Student: How does a nanobody grip a surface where acidic side chains, which prefer water, lie among hydrophobic ones? That is the problem at this site on a bacterial DinB-like domain-containing protein.

The target sequence: MRRRRVVGAKYSARAGGFAGAPRSTMQTPGREGSLSMSRWNELAHFLYGNGFWYADPIREIHGIPEEDLFATPDPGGLCILWHVGHVAHRERLHFEHIIQGADEDGLMPPECEVFGAEWVAAEEVRAAVGSAQEVLEWVRDVRIQSHQYIASLTEEDFHRPAANGPPDLTVAHWVFLTVSHGALHIGRIQLLRNAIAGRRDNPC

The starting nanobody: QVQLQESGGGLVQAGGSLRLSCAASGNTSNITLMGWYRQAPGKEREFVAGIGRRRTYYADSVKGRFTISRDNAKNTVYLQMNSLKPEDTAVYYCAASDSSSDGAYWGQGTQVTVSS

Computed backbone of the complex, before any changes:
Amino acid sequence: MRRRRVVGAKYSARAGGFAGAPRSTMQTPGREGSLSMSRWNELAHFLYGNGFWYADPIREIHGIPEEDLFATPDPGGLCILWHVGHVAHRERLHFEHIIQGADEDGLMPPECEVFGAEWVAAEEVRAAVGSAQEVLEWVRDVRIQSHQYIASLTEEDFHRPAANGPPDLTVAHWVFLTVSHGALHIGRIQLLRNAIAGRRDNPC
Amino acid sequence: QVQLQESGGGLVQAGGSLRLSCAASGNTSNITLMGWYRQAPGKEREFVAGIGRRRTYYADSVKGRFTISRDNAKNTVYLQMNSLKPEDTAVYYCAASDSSSDGAYWGQGTQVTVSS
Repeated sequence: MRRRRVVGAKYSARAGGFAGAPRSTMQTPGREGSLSMSRWNELAHFLYGNGFWYADPIREIHGIPEEDLFATPDPGGLCILWHVGHVAHRERLHFEHIIQGADEDGLMPPECEVFGAEWVAAEEVRAAVGSAQEVLEWVRDVRIQSHQYIASLTEEDFHRPAANGPPDLTVAHWVFLTVSHGALHIGRIQLLRNAIAGRRDNPC
Repeated sequence: QVQLQESGGGLVQAGGSLRLSCAASGNTSNITLMGWYRQAPGKEREFVAGIGRRRTYYADSVKGRFTISRDNAKNTVYLQMNSLKPEDTAVYYCAASDSSSDGAYWGQGTQVTVSS
């Protein structure tokens, strides 16, 4: 009864290629529509823009039934959907508010504000969002927008201070902090997925 | 650093009402999400109600009986509890999150006892 497992299969057609990125910046390292392509842009594109391993929490949950997205191995723990939403929440906060200075108010859909807090129980997440489908659509849209934003950055852009946050931190610091943060939560999704699959033998 | 202080707990007859308050003090400028949890003896802590910038949400067991509200100027959240039942007996904890960090803040709790 442990045969049911999360399959890391592809997700919807919208996952294809992080659509919307200007073609010249995604596929032409060093080619330039600007004076030069920076190594920052190359690294950011590698980590975010090519669908490579730790860029996509949606791939990690492919095939998981909705009720399992709200499950935890421990009562009161953070559920898989929370980690998926949290990756998108912090990406949007960092890129729109911290780097670009957008107002925090209205930045997240109201039902997605819970993804900003690490103390929320799975029951609270369910009460706030109702169902996972609209959250996952929002997460996909955030990831697409993040890819498009990163693809638009020049070397000069990466060296600028972020609009909000500590004054000595640049756009590059926040982009790569965000990558690292996402990878951490993707690792946690993988552990939770495996733990929940192991519990299917004796569902509670 | 944020400190949360609950108040308004007490003993009440079934069918009665109480209003809990949770006041945040300290560096409160970045508090965004607040909520209430409760823990009955021998049970796990459970969600009661939450409030973000523009949305409130409730556990099914309290929906229609409890109302959460927030005074952003005072960084205070309230829980109006109506039609109280003995099953609502618990220590009620306030929680808050800080947008500048991933940390959570918890109050020390206030006892609510509903007698039948």

Tutor: Every structure and outcome here comes from computational prediction, not from an experiment. Numbering runs sequentially along each chain, without an antibody scheme. At the start, the binder's CDR3 and nearby framework gather around the target's Trp119, its Tyr37 and Tyr57 hydrogen-bond to target Glu124, and its CDR2 arginines face acidic residues. Each round builds on the current lead, the best design so far.

Student: What does S101K do in CDR3?

Tutor: It is expected to reduce affinity. The binder's Ser101 only grazes the target's Arg90, and the lysine variant cannot be placed reliably. Repulsion between positive charges is one possible cause. Serine stays.

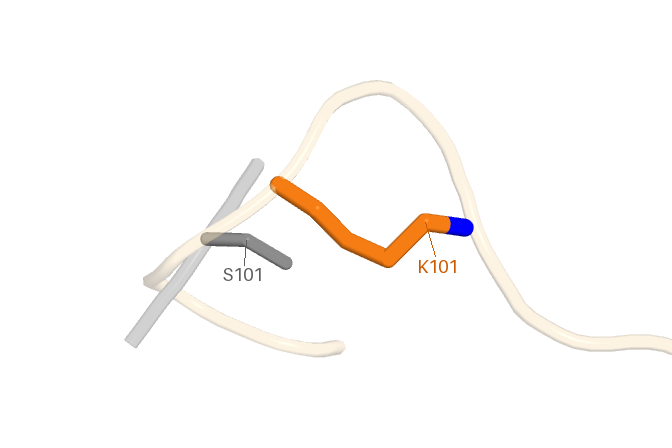
S101K laid onto the earlier pose, with the old side chain gray and the new orange; target residues, blue in close-ups, are too distant to appear. In every panel, a dashed line is a polar contact in that particular model; a bond that most other predictions lack is treated as absent in the text.

Student: And A95E with S97A, also in CDR3?

Tutor: The pair is predicted to bind more weakly and is dropped. Both original residues rest against the target's Trp119, and Ser97 also meets its Ala117. The variant has no dependable pose. A carboxylate beside the indole ring may be unfavorable, but the two effects cannot be separated.

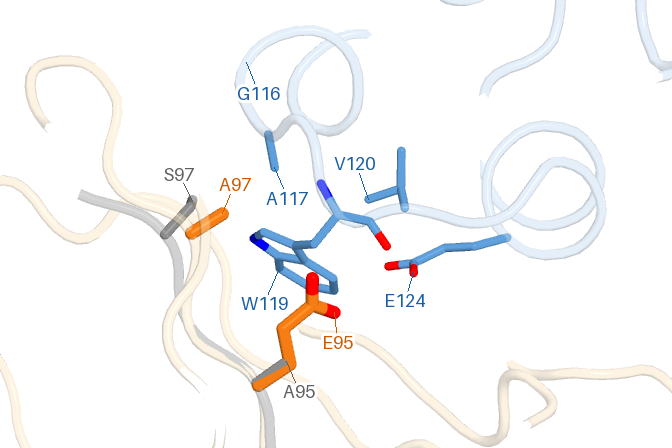
A95E and S97A laid onto the earlier pose, with target Ala117, Trp119 and Glu124.

Student: What about R53K in CDR2?

Tutor: This variant is predicted to bind much more tightly and becomes the current lead. Arg53 forms a salt bridge with the target's Glu104; lysine pairs with its Asp105 instead, keeping a backbone hydrogen bond to its Glu113. The pose shifts, and binder Arg54 gains contacts with target Pro110 and Glu113, while others are lost, including binder Leu33 against target Trp119. Since the charge is unchanged, the benefit may come from this resettling.

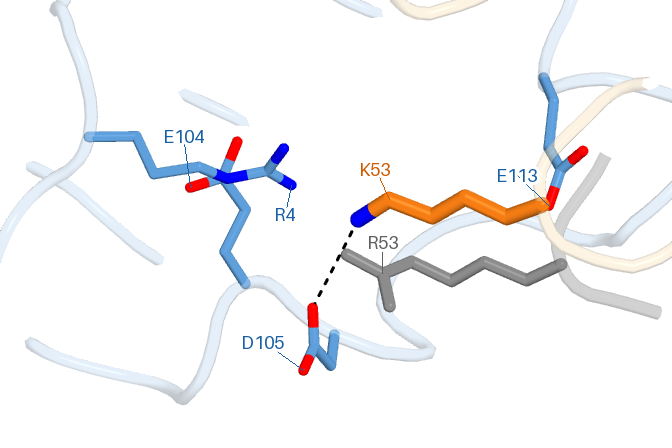
R53K with target Glu104, Asp105 and Glu113.

Student: How does A104P fare in CDR3?

Tutor: It is expected to enhance affinity greatly, and is carried forward. Alanine and proline both lie against the target's Trp119. Proline's ring may fit the indole better or stiffen the loop, though the contacts establish neither. Elsewhere, binder Glu44 regains contact with target Pro75, and binder Arg55 leaves target Pro110.

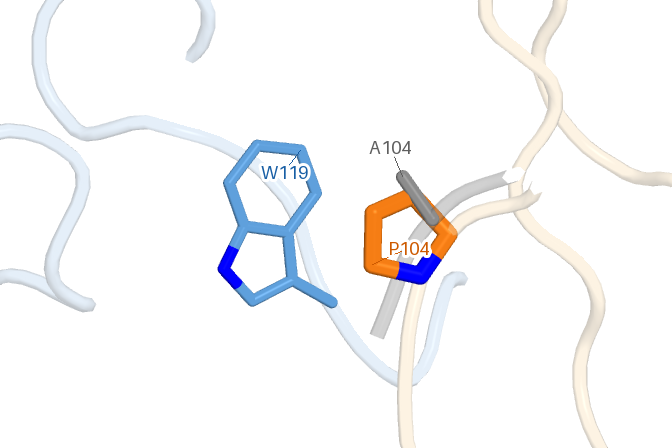
A104P with target Trp119.

Student: What follows from G50R in CDR2 with S99R in CDR3?

Tutor: Much weaker predicted binding, so neither is kept. Gly50 scarcely reaches the target's Glu124, whereas Arg50 forms a salt bridge with it. Arg99 keeps serine's backbone hydrogen bond to target Arg90 and adds a bridge to target Glu104. However, binder Leu33 loses target Ala117 and Val120, and binder Lys53 loses its bond to target Glu113. The added bulk may disturb the fit more than the charge pairs repay.

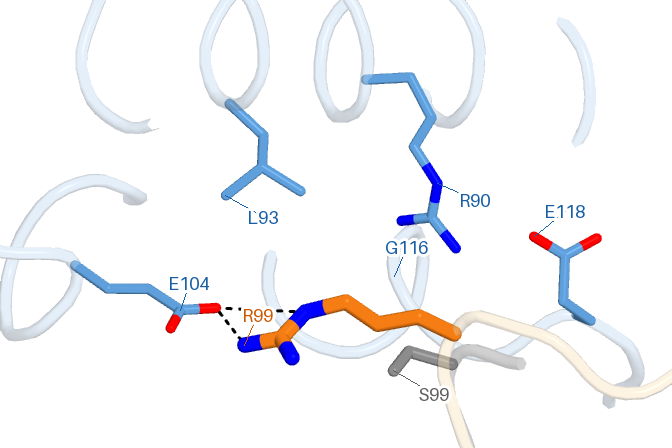
S99R with target Arg90, Glu104 and Glu118.

Student: Suppose K53R is combined with S100H in CDR3?

Tutor: Predicted affinity is about the same, and the current lead stands. In that lead, Lys53 makes a backbone hydrogen bond to the target's Glu113; Arg53 instead bridges to its Asp105. Binder residue 100 only brushes target Glu118 either way. The contacts don't explain why restoring arginine costs so little, though both the background and the accompanying substitution differ from the earlier comparison.

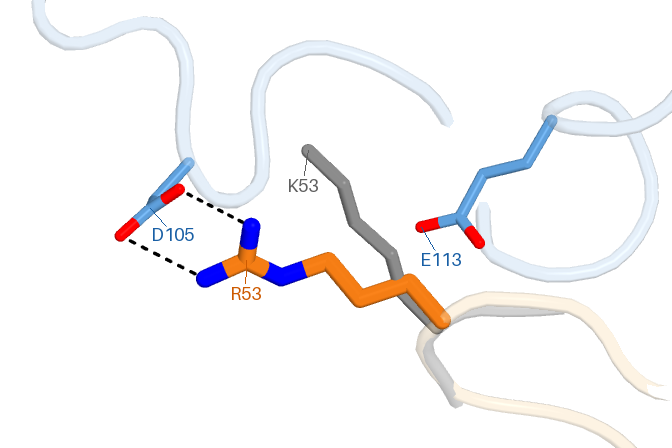
K53R with target Asp105 and Glu113.

Student: And G50V with Y57G, both in CDR2?

Tutor: Together they are expected to reduce affinity sharply, and are discarded. Tyr57 hydrogen-bonds to the target's Glu124 and lies along its helix at Glu124, Ala127 and Ala128. Glycine retains only a faint touch on Ala127, while Val50 now presses on Glu124. Losing the ring and hydroxyl is plausibly costly, but valine may contribute too.

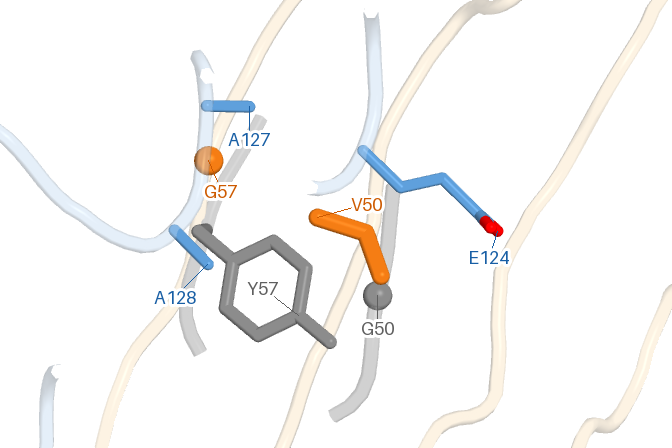
G50V and Y57G with target Glu124, Ala127 and Ala128.

Student: What happens with P104F in CDR3?

Tutor: The nanobody is predicted to bind far more weakly, so proline remains. Pro104 sits against the target's Trp119, while phenylalanine yields no trustworthy pose. Aromatic rings can stack, but this position accepts alanine and favors proline, suggesting room for only a compact side chain.

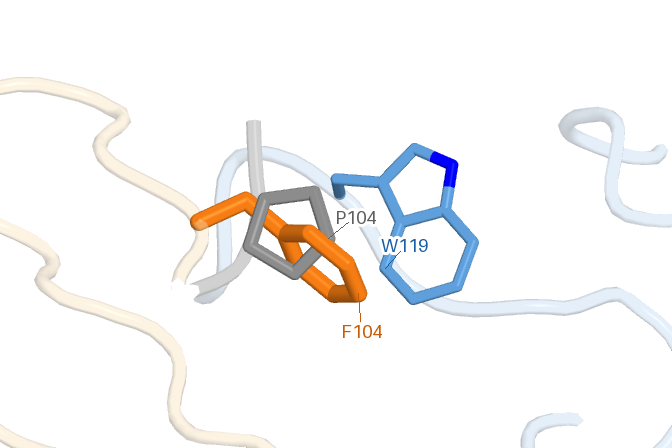
P104F laid onto the earlier pose, with target Trp119.

Student: What does G50M do alone?

Tutor: It is expected to reduce affinity greatly and is set aside. Glycine hardly meets the target's Glu124, and with methionine the binding arrangement becomes uncertain. Crowding is a reasonable inference, consistent with the rounds containing arginine and valine here.

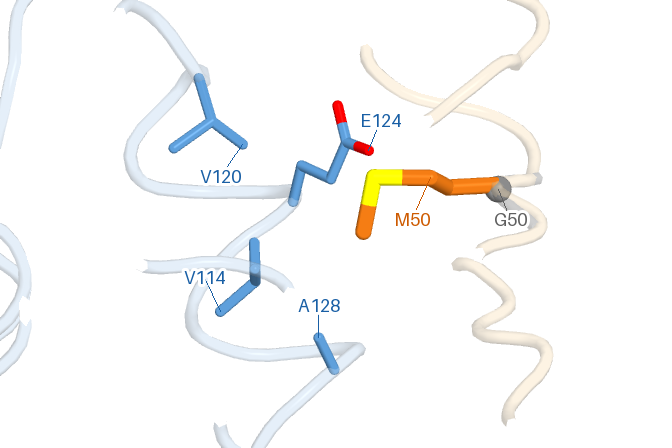
G50M laid onto the earlier pose, with target Val114, Val120 and Glu124.

Student: How about L33F in CDR1?

Tutor: Predicted binding is much weaker, so leucine is retained. Leu33 nestles among the target's Val114, Ala117 and Val120, whereas the variant has no reliable placement. Phenylalanine is also hydrophobic, so its larger, flatter shape is the likely difficulty.

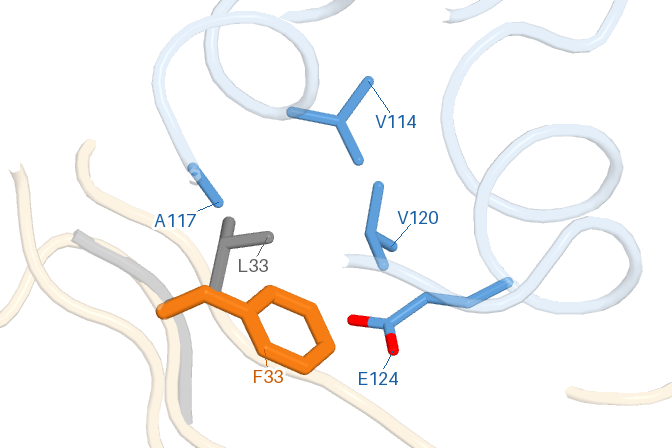
L33F laid onto the earlier pose, with target Val114, Ala117 and Val120.

Student: What of R55H in CDR2 with D98S in CDR3?

Tutor: This design is predicted to bind more tightly and becomes the current lead. His55 keeps arginine's contact with the target's Glu111 and hydrogen bond to its Ala128 backbone, and adds packing against its Pro110 and Ala128. Ser98 preserves aspartate's backbone-to-backbone hydrogen bond with target Glu118 while removing a negative charge near it. Better packing, less repulsion or both could be responsible.

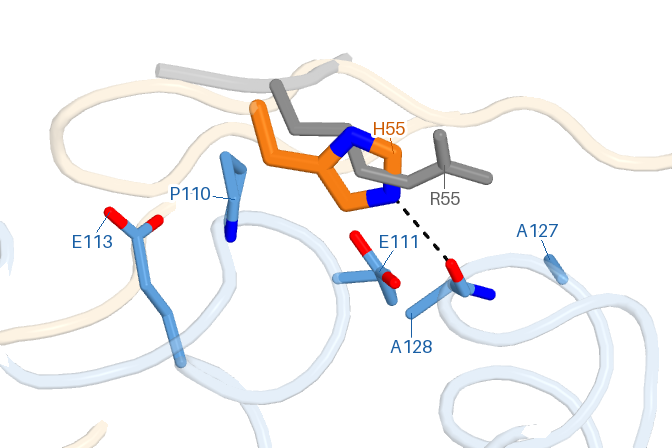
R55H with target Pro110, Glu111 and Ala128.

Student: And S99T in CDR3?

Tutor: Expected affinity is essentially unchanged, and serine stays. Both residues bond to the target's Arg90 through their backbone, which presumably makes the extra methyl group unimportant.

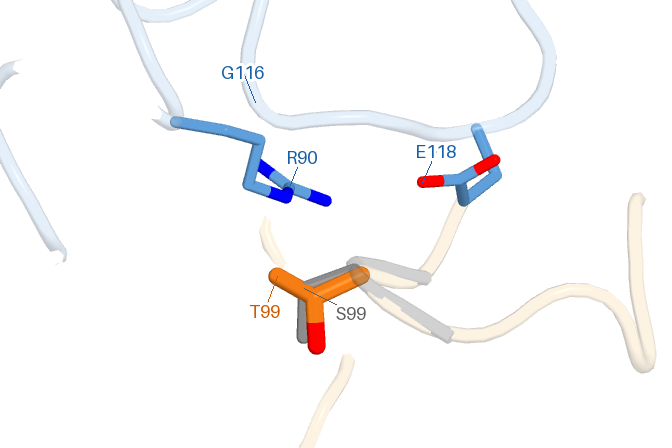
S99T with target Arg90, Gly116 and Glu118.

Student: What does S100R do next door?

Tutor: It leaves predicted binding about level and is not adopted. Arginine, like serine, only skims the target's Glu118. Opposite charges are nearby, but no salt bridge forms.

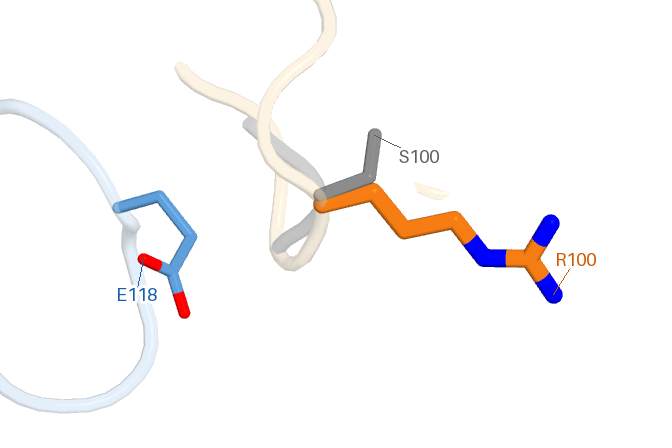
S100R with target Glu118.

Student: How does K53H fare in CDR2?

Tutor: It is predicted to bind about as tightly, so lysine stays. Histidine loses the salt bridge that Lys53 makes to the target's Asp105 in this lead, but keeps the backbone hydrogen bond to its Glu113. That bridge therefore seems dispensable.

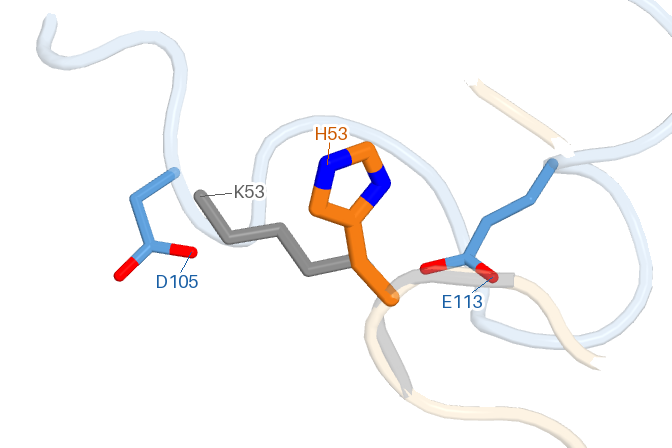
K53H with target Asp105 and Glu113.

Student: And Y57I, in the same loop?

Tutor: That substitution is expected to reduce affinity steeply, so tyrosine is kept. Isoleucine still contacts the target's Glu124, Ala127 and Ala128, but cannot hydrogen-bond to the glutamate. Hydrophobic contact alone appears insufficient; the hydroxyl, the ring's shape or both probably matter.

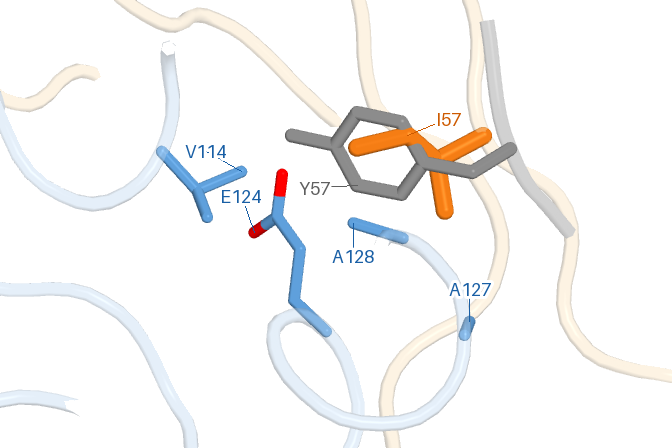
Y57I with target Glu124, Ala127 and Ala128.

Student: Which design is best overall?

Tutor: The one carrying R53K, R55H, D98S and A104P. It is predicted to bind much more tightly than the start, with a confidently modelled interface.

Its sequence: QVQLQESGGGLVQAGGSLRLSCAASGNTSNITLMGWYRQAPGKEREFVAGIGKRHTYYADSVKGRFTISRDNAKNTVYLQMNSLKPEDTAVYYCAASSSSSDGPYWGQGTQVTVSS

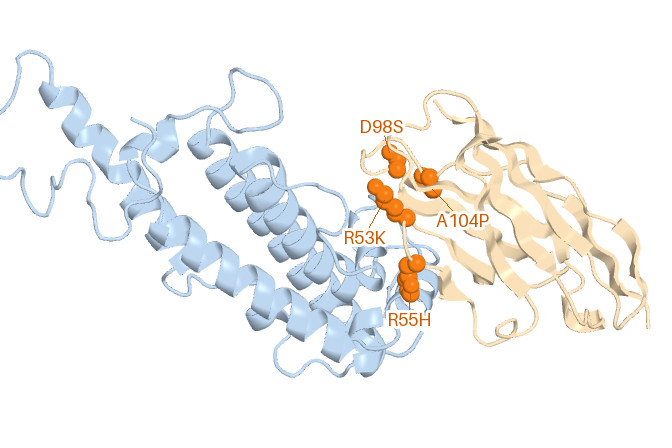
The final complex, with the target pale blue, the binder pale orange and side chains that differ from the start as orange spheres.

Student: So what does this target want from a binder?

Tutor: The predictions favor close fit over added charge. Around the target's Trp119, they favor a compact Pro104 alongside the binder's aromatic Tyr37 and Trp106. Along the target helix bearing Glu124, the binder's Tyr37 and Tyr57 supply hydrogen bonds and its Phe47 adds packing, although the framework positions are never varied. Binder Leu33 suits the neighboring hydrophobic patch, and position 50 does best as glycine.

The binder's His55 and Ser98 are favored as a pair. Its residues 53, 98 and 99 hydrogen-bond through their backbones and allow some variety: lysine or histidine serves at 53, and serine or threonine at 99. The predictions argue against bulk at 50, phenylalanine at 33 or 104, replacing Tyr57, lysine at 101, and A95E with S97A. Acidic as this site is, no round that adds lysine or arginine in place of a neutral residue improves predicted affinity.